Client: My target is a DUF5615 family PIN-like protein from Cyanophyceae: MVWQEVCAEKRFFITLDLDFSDVRRFPPGTHPGILLLRSRNRSRQAVLEILTRVVNEQSLTALKGCLVVADEIQTRIRRPLQNP

The starting binder is a nanobody: QVQLVESGGGVVQAGGSLRLSCAASGSIGRIVIDAWYRQAPGNVRRLVAAITVEDGKTNYEDSVRGRFTISRDNAENTVSLQMNSLKPEDTAIYYCNVILELSPPFTFPESWGQGTQVTVSS

Backbone model:
Amino acid sequence: MVWQEVCAEKRFFITLDLDFSDVRRFPPGTHPGILLLRSRNRSRQAVLEILTRVVNEQSLTALKGCLVVADEIQTRIRRPLQNP
Amino acid sequence: QVQLVESGGGVVQAGGSLRLSCAASGSIGRIVIDAWYRQAPGNVRRLVAAITVEDGKTNYEDSVRGRFTISRDNAENTVSLQMNSLKPEDTAIYYCNVILELSPPFTFPESWGQGTQVTVSS
């Protein structure tokens, strides 16, 4: 499964799959970081605009271990409760 | 799999210039964002500059704005960082990073280079 690969390789995971927003299944601090792109317009261009905004607003390395949910307007960050 | 090779690092006196280059090879698919990060000794790796492939939009860390310029050669999948007016605090290992786009469902894997040392002497 892609998730096991992500954790084994310690790769920051960028996805559109809303299942990864469930903090009970994917607690911040237990994974390398998740950026969930929520776009009402599922076009490639719309998704890439959100991704570009997040990268420009934040260093992805600063988001390690976080759950980040970004849509066309805002970026919301759930951080680990303690330093890993 | 994409392979990234950085070059252009070295030792330079304060006030000098260097140009870093990052060549992408392998399964380079659709690179959508290129970036340069740096890591000084004892510090975390931080974003220096990023460029979006589709529209050429750039972003810079405040401390390098006006001194560094990121650019991309789309035909050769090469990204460069022109570093002018270098200061000792720019001393770090510089890493190339790319974000790729894979087919639906959309996933955006990232890849890193091995790093190139930049040392700015006073």

How does it sit?

Consultant: Mostly against the target's helices. Numbering each chain sequentially, binder Val32 and Ile33 in CDR1 and Ile99 in CDR3 cover target Leu48, Leu51, Thr52 and Leu60. Binder Glu54 and Glu101 form salt bridges with target Arg44, which also has binder Arg30 nearby. Binder Asn59 meets target Asn56, and the framework rests on target Ser59 and Thr61. These structures, and every effect on binding we discuss, are judgments from a structure prediction model rather than measurements.

Client: The first mutant is Ile99→Phe, where the isoleucine lies against target Leu51 and Leu60. What happens?

Consultant: It is less likely to bind, by the model, so the starting design stays. No reliable pose emerges, leaving no contacts to interpret. The ring may simply be too bulky there.

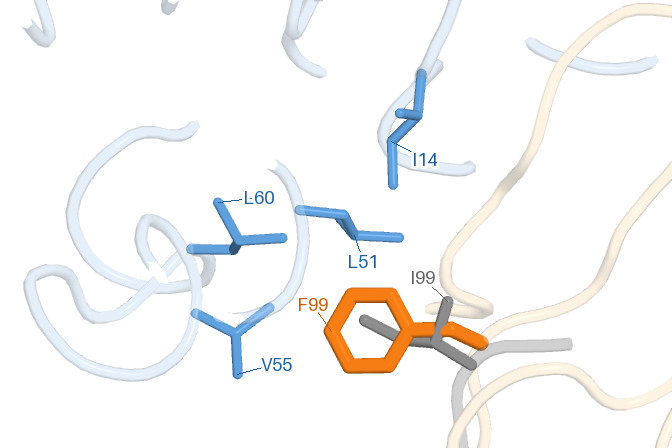
Binder Ile99→Phe, with the old side chain gray, the new one orange, and target Ile14, Leu51, Val55 and Leu60 blue. In every panel, a dashed line is a polar contact in that particular model; a bond that most other predictions lack is treated as absent in the text.

Client: What about Glu110→Leu in CDR3? The glutamate only grazes target Phe12.

Consultant: The modelled interaction gets much stronger, and this becomes the best design so far. Leu110 nestles among target Lys10, Phe12, Pro32 and Lys64, with a backbone hydrogen bond to Lys10. The pose shifts: binder Ile99 reaches target Val55, for example, while binder Arg45 loses its hydrogen bond to target Thr61. The two rings and the lysines' carbon chains probably form a nonpolar patch that suits leucine.

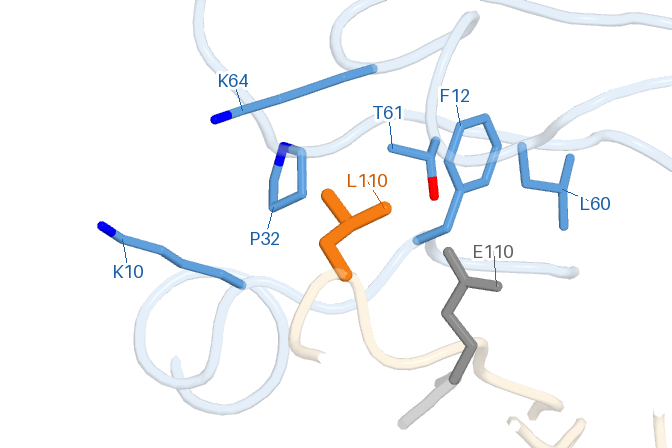
Binder Glu110→Leu among target Lys10, Phe12, Pro32 and Lys64, with the old binder laid onto the new pose.

Client: Carrying Leu110 forward, how does Pro105→Arg fare? This CDR3 proline touches target Val2 and Phe13.

Consultant: It is predicted to be very harmful. Arginine keeps Phe13 but loses Val2, and binder Thr107 loses a hydrogen bond to target Arg11. Proline's rigidity may help hold the loop in shape.

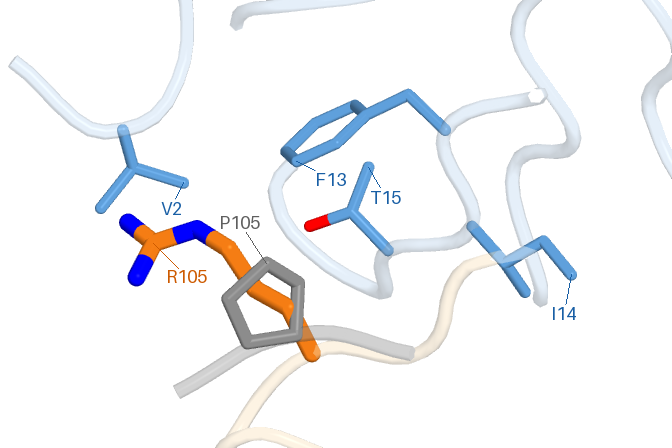
Binder Pro105→Arg near target Val2, Phe13, Ile14 and Thr15.

Client: Glu101→Ile changes the CDR3 residue that makes a salt bridge with target Arg44.

Consultant: By the model, that mutant is far less likely to bind. Isoleucine hardly reaches Arg44, and contacts elsewhere with target Val55 and Asn56 drop away. Losing the charge pair is the likely cost, since a hydrocarbon cannot replace it.

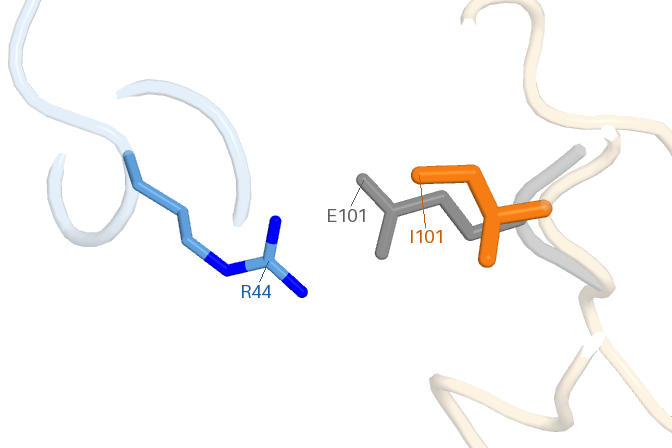
Binder Glu101→Ile beside target Arg44.

Client: And Phe106→Leu? In CDR3, the phenylalanine pairs its backbone with target Ile14 and lies against Ile14, Leu48 and Leu51.

Consultant: The modelled interaction gets weaker. Leucine keeps the backbone hydrogen bond and the Ile14 contact but loses both target leucines. It seems too small to span the gap between the target's strand and helix.

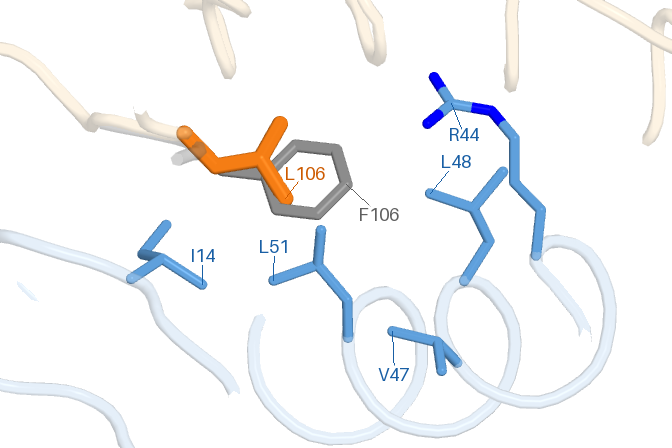
Binder Phe106→Leu with target Ile14, Leu48 and Leu51.

Client: Binder Pro109, in the same loop, just brushes target Lys10 and Arg11. What does Pro109→Tyr do?

Consultant: The substitution is predicted to be harmful. Tyrosine leans on Arg11, but the pose shifts, trading contacts with target Val2, Val55 and Asn56 for others with Leu16, Leu51 and Ser59. The proline may matter more for the loop's shape than for what it touches.

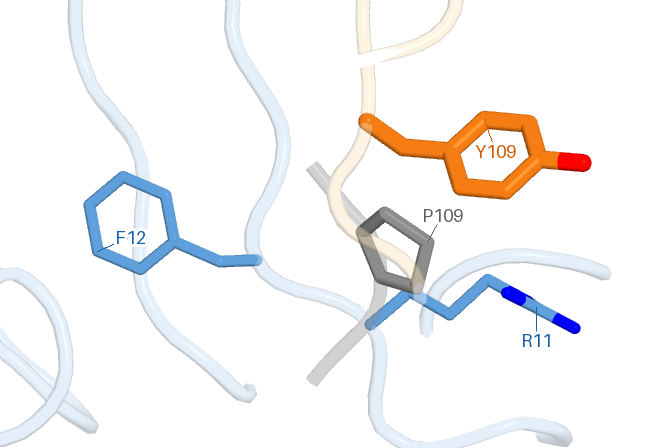
Binder Pro109→Tyr near target Arg11 and Phe12, with the old binder laid onto the new pose.

Client: How about Leu100→Tyr? That CDR3 leucine has only a glancing contact with target Arg11.

Consultant: Binding becomes less likely, by the model. Tyrosine finds no stable partner on the target, and the binder moves, regaining contacts with target Leu48 and Thr61 while losing some with Arg44, Val55 and Asn56. The effect is probably indirect, through the way CDR3 sits.

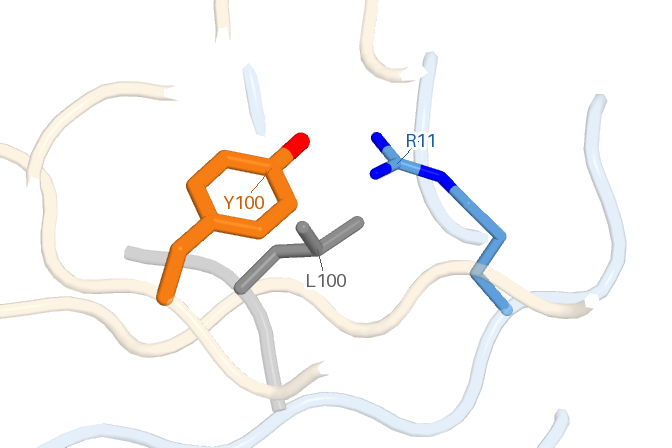
Binder Leu100→Tyr near target Arg11.

Client: In CDR1, Ile33 rests on target Leu51. What comes of Ile33→His?

Consultant: A weaker modelled interaction. Histidine meets target Val55 and hydrogen-bonds to Asn56 instead, and in the shifted pose binder Pro105 leaves target Val2 and Phe13. The new polar contact apparently does not repay the nonpolar ones given up.

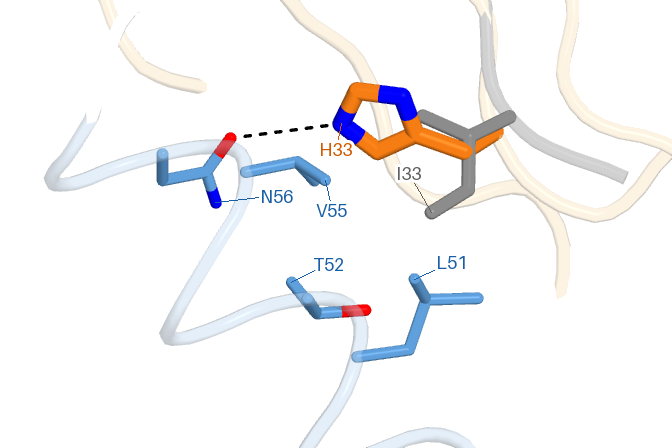
Binder Ile33→His with target Leu51, Thr52, Val55 and Asn56.

Client: Thr107→Asn replaces a CDR3 residue that touches target Arg11 and hydrogen-bonds to it.

Consultant: This is predicted to be very harmful. Asparagine keeps both interactions, and the only loss is the close fit of binder Glu54 against target Arg44, so the contacts do not explain so large a drop. One possibility is that threonine's branched side chain favors an extended backbone here.

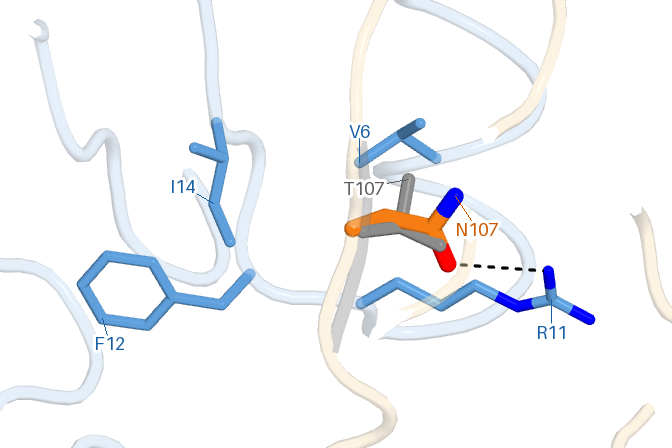
Binder Thr107→Asn with target Val6, Arg11, Phe12 and Ile14.

Client: What of Leu110→Asp? The leucine sits among target Lys10, Phe12, Pro32 and Lys64, its backbone bonded to that of Lys10.

Consultant: The modelled interaction gets much weaker. Aspartate forms a salt bridge with Lys64 but gives up the nonpolar contacts and the backbone bond, and binder Thr107 loses its hydrogen bond to target Arg11. Despite its lysines, this site appears to prefer a hydrophobic side chain to either acid.

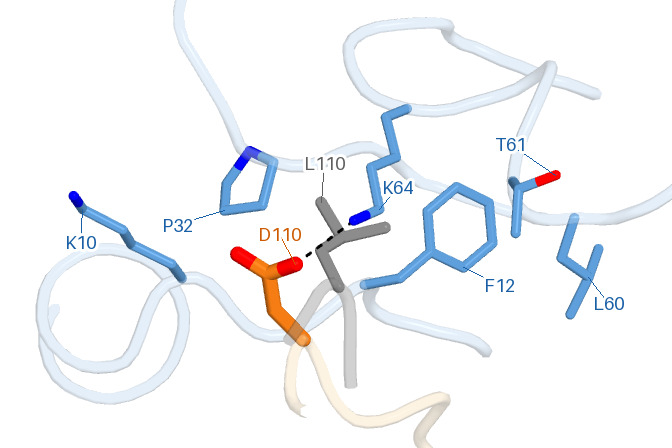
Binder Leu110→Asp among target Lys10, Phe12, Pro32 and Lys64.

Client: Arg30 in CDR1 lies close to target Arg44, a like charge. What happens with Arg30→Lys?

Consultant: It is predicted to be harmless but no help, so Arg30 stays. Lysine puts the same positive charge near Arg44, which presumably leaves any repulsion as it was.

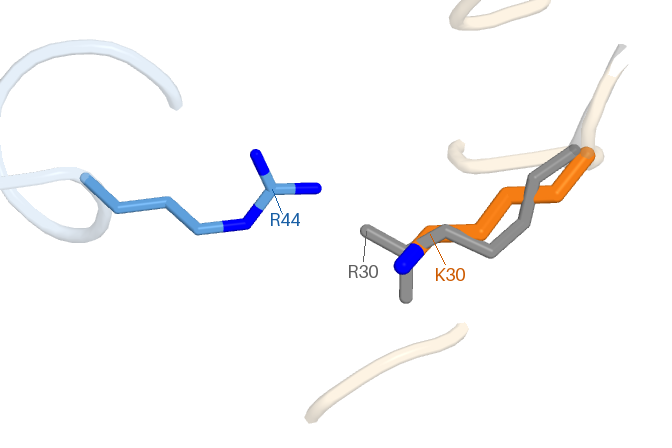
Binder Arg30→Lys near target Arg44.

Client: And Phe108→Met in CDR3? The phenylalanine touches target Leu60 and pairs its backbone with target Phe12.

Consultant: The model makes this mutant less likely to bind. Methionine retains both interactions and adds target Thr61, which binder Leu110 and Trp112 now touch too. The contacts alone do not account for the result, though a rigid ring may fill the space better than a flexible chain.

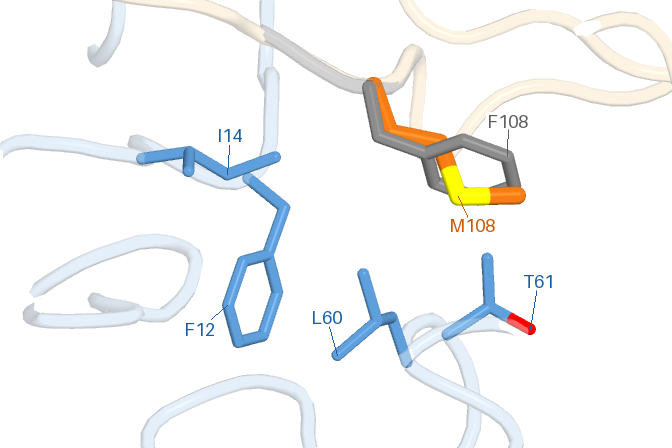
Binder Phe108→Met with target Phe12, Ile14, Leu60 and Thr61.

Client: How does Leu110→Arg go, replacing the leucine that contacts target Lys10, Phe12, Pro32 and Lys64?

Consultant: It is far less likely to bind, by the model, and its pose is too uncertain to read. A long, positive side chain plausibly suits neither the nonpolar patch nor the two lysines.

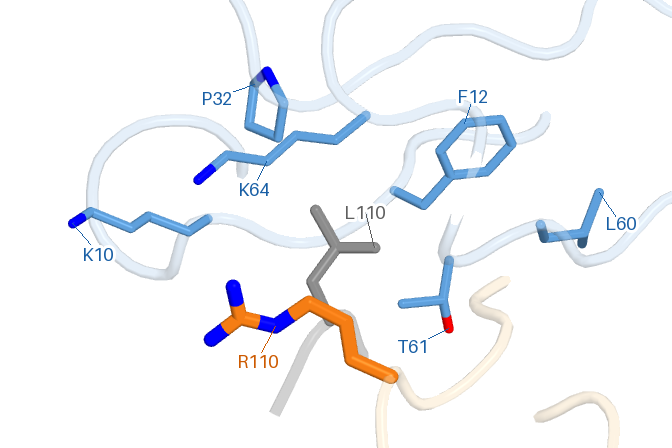
Binder Leu110→Arg with target Lys10, Phe12, Pro32 and Lys64.

Client: In CDR2, Glu54 lies against target Arg44 and forms a salt bridge with it. What about Glu54→Arg?

Consultant: The modelled interaction weakens sharply. The salt bridge is gone and another positive charge sits beside Arg44, so attraction has probably turned into repulsion.

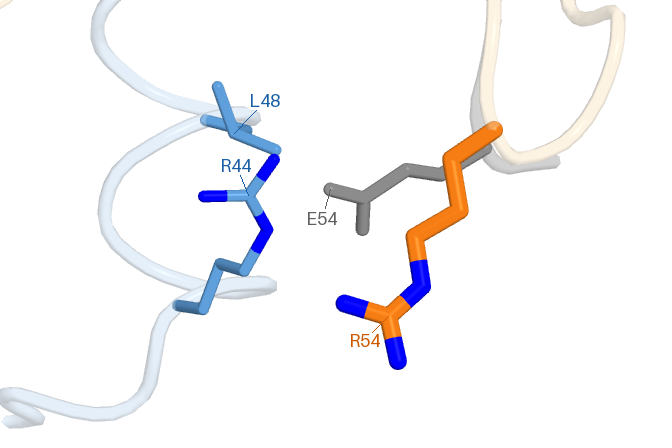
Binder Glu54→Arg near target Arg44 and Leu48.

Client: Asn59→Ser is also in CDR2, where the asparagine both touches and hydrogen-bonds to target Asn56.

Consultant: That substitution is predicted to be harmful. Serine keeps the hydrogen bond but no longer fits snugly against Asn56, suggesting that asparagine's extra size counts as well as its polarity.

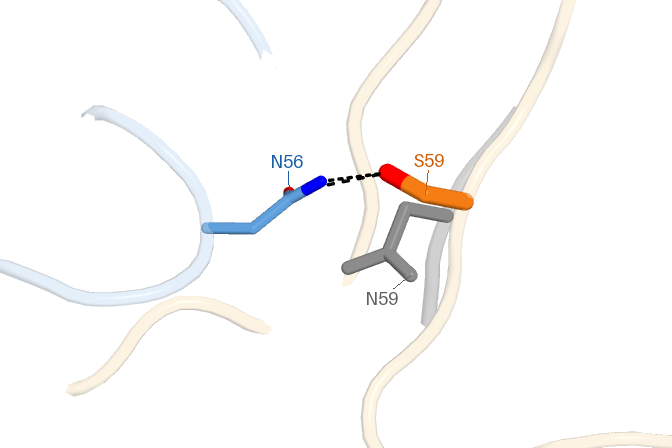
Binder Asn59→Ser beside target Asn56.

Client: The binder's Thr52, in CDR2, hydrogen-bonds to the target's own Thr52. What does Thr52→Leu do in the binder?

Consultant: It is predicted to be helpful, and joins Leu110 in the best design so far. The hydrogen bond disappears, and leucine only skims target Leu48 and Thr52, so the contacts offer little explanation. Perhaps a nonpolar group is easier to shield from water beside this helix than a hydroxyl.

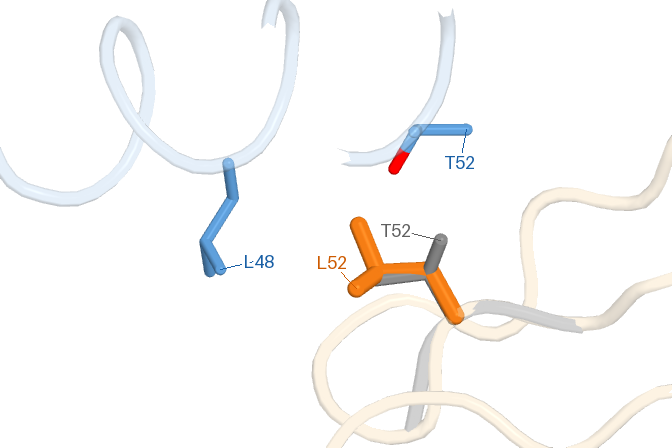
Binder Thr52→Leu near target Leu48 and Thr52.

Client: With both leucines in place, what does Pro105→Arg do? The proline now lightly touches target Ile14 and Thr15.

Consultant: Again the modelled interaction gets much weaker. Arginine lies against target Phe13, and the hydrogen bond from binder Thr107 to target Arg11 is lost as before. The repeat supports the idea that proline positions the neighboring residues.

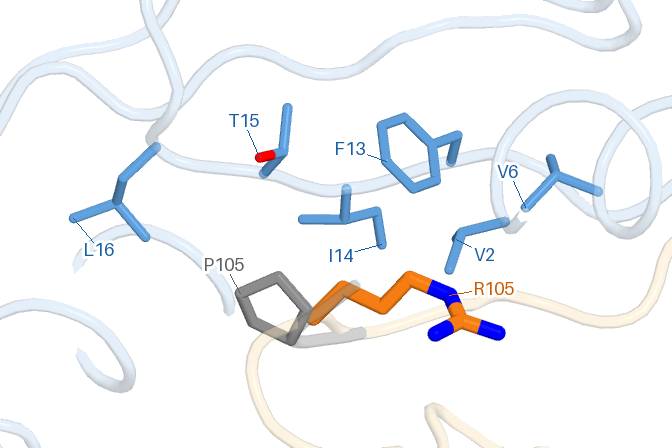
Binder Pro105→Arg with target Val2, Phe13, Ile14 and Thr15.

Client: And Pro109→Asp? That proline still makes only faint contact with target Lys10 and Arg11.

Consultant: The mutant is far less likely to bind, by the model. Aspartate settles against Arg11 in a salt bridge, but the pose shifts, and the losses include the backbone hydrogen bond between binder Phe106 and target Ile14. Both tyrosine and aspartate gain a local contact while moving the binder, which points to a shaping role for this proline.

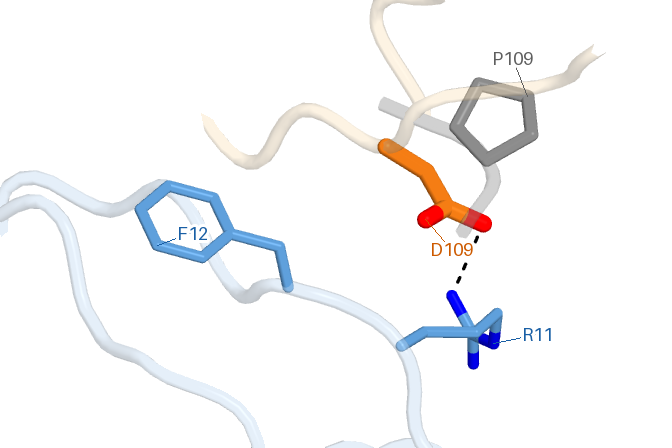
Binder Pro109→Asp near target Arg11 and Phe12, with the old binder laid onto the new pose.

Client: Which design comes out best overall?

Consultant: Thr52→Leu/Glu110→Leu. By the model, it is far more likely to bind than the starting design, and its interface is predicted with confidence. Its sequence is: QVQLVESGGGVVQAGGSLRLSCAASGSIGRIVIDAWYRQAPGNVRRLVAAILVEDGKTNYEDSVRGRFTISRDNAENTVSLQMNSLKPEDTAIYYCNVILELSPPFTFPLSWGQGTQVTVSS

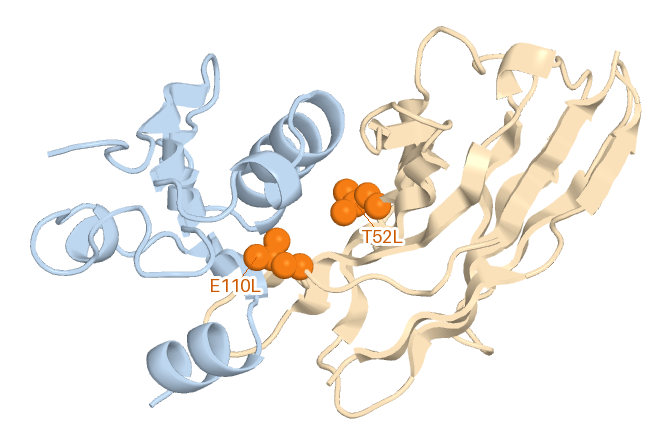
The whole final complex, with the target pale blue, the binder pale orange and the Thr52→Leu/Glu110→Leu side chains as orange spheres.

Client: So what does this target want from a binder?

Consultant: The predictions favor a CDR3 running alongside the target's strand, with binder Phe106, Phe108 and Leu110 making backbone hydrogen bonds to target Ile14, Phe12 and Lys10, respectively. On the binder, they prefer aromatic rings at 106 and 108, a nonpolar leucine at 110, threonine at 107, and prolines at 105 and 109.

Along the helices, they favor acidic binder Glu54 and Glu101 around target Arg44, aliphatic binder Ile33 and Ile99 near target Val55, and binder Asn59 against target Asn56. Binder position 52 does better with leucine than threonine, while position 30 accepts arginine or lysine.

They argue against a charge at 110, removing either acid that faces target Arg44, shrinking the phenylalanines, or putting rings at 33, 99 or 100. They also warn against trading nonpolar fit or backbone pairing for a new salt bridge.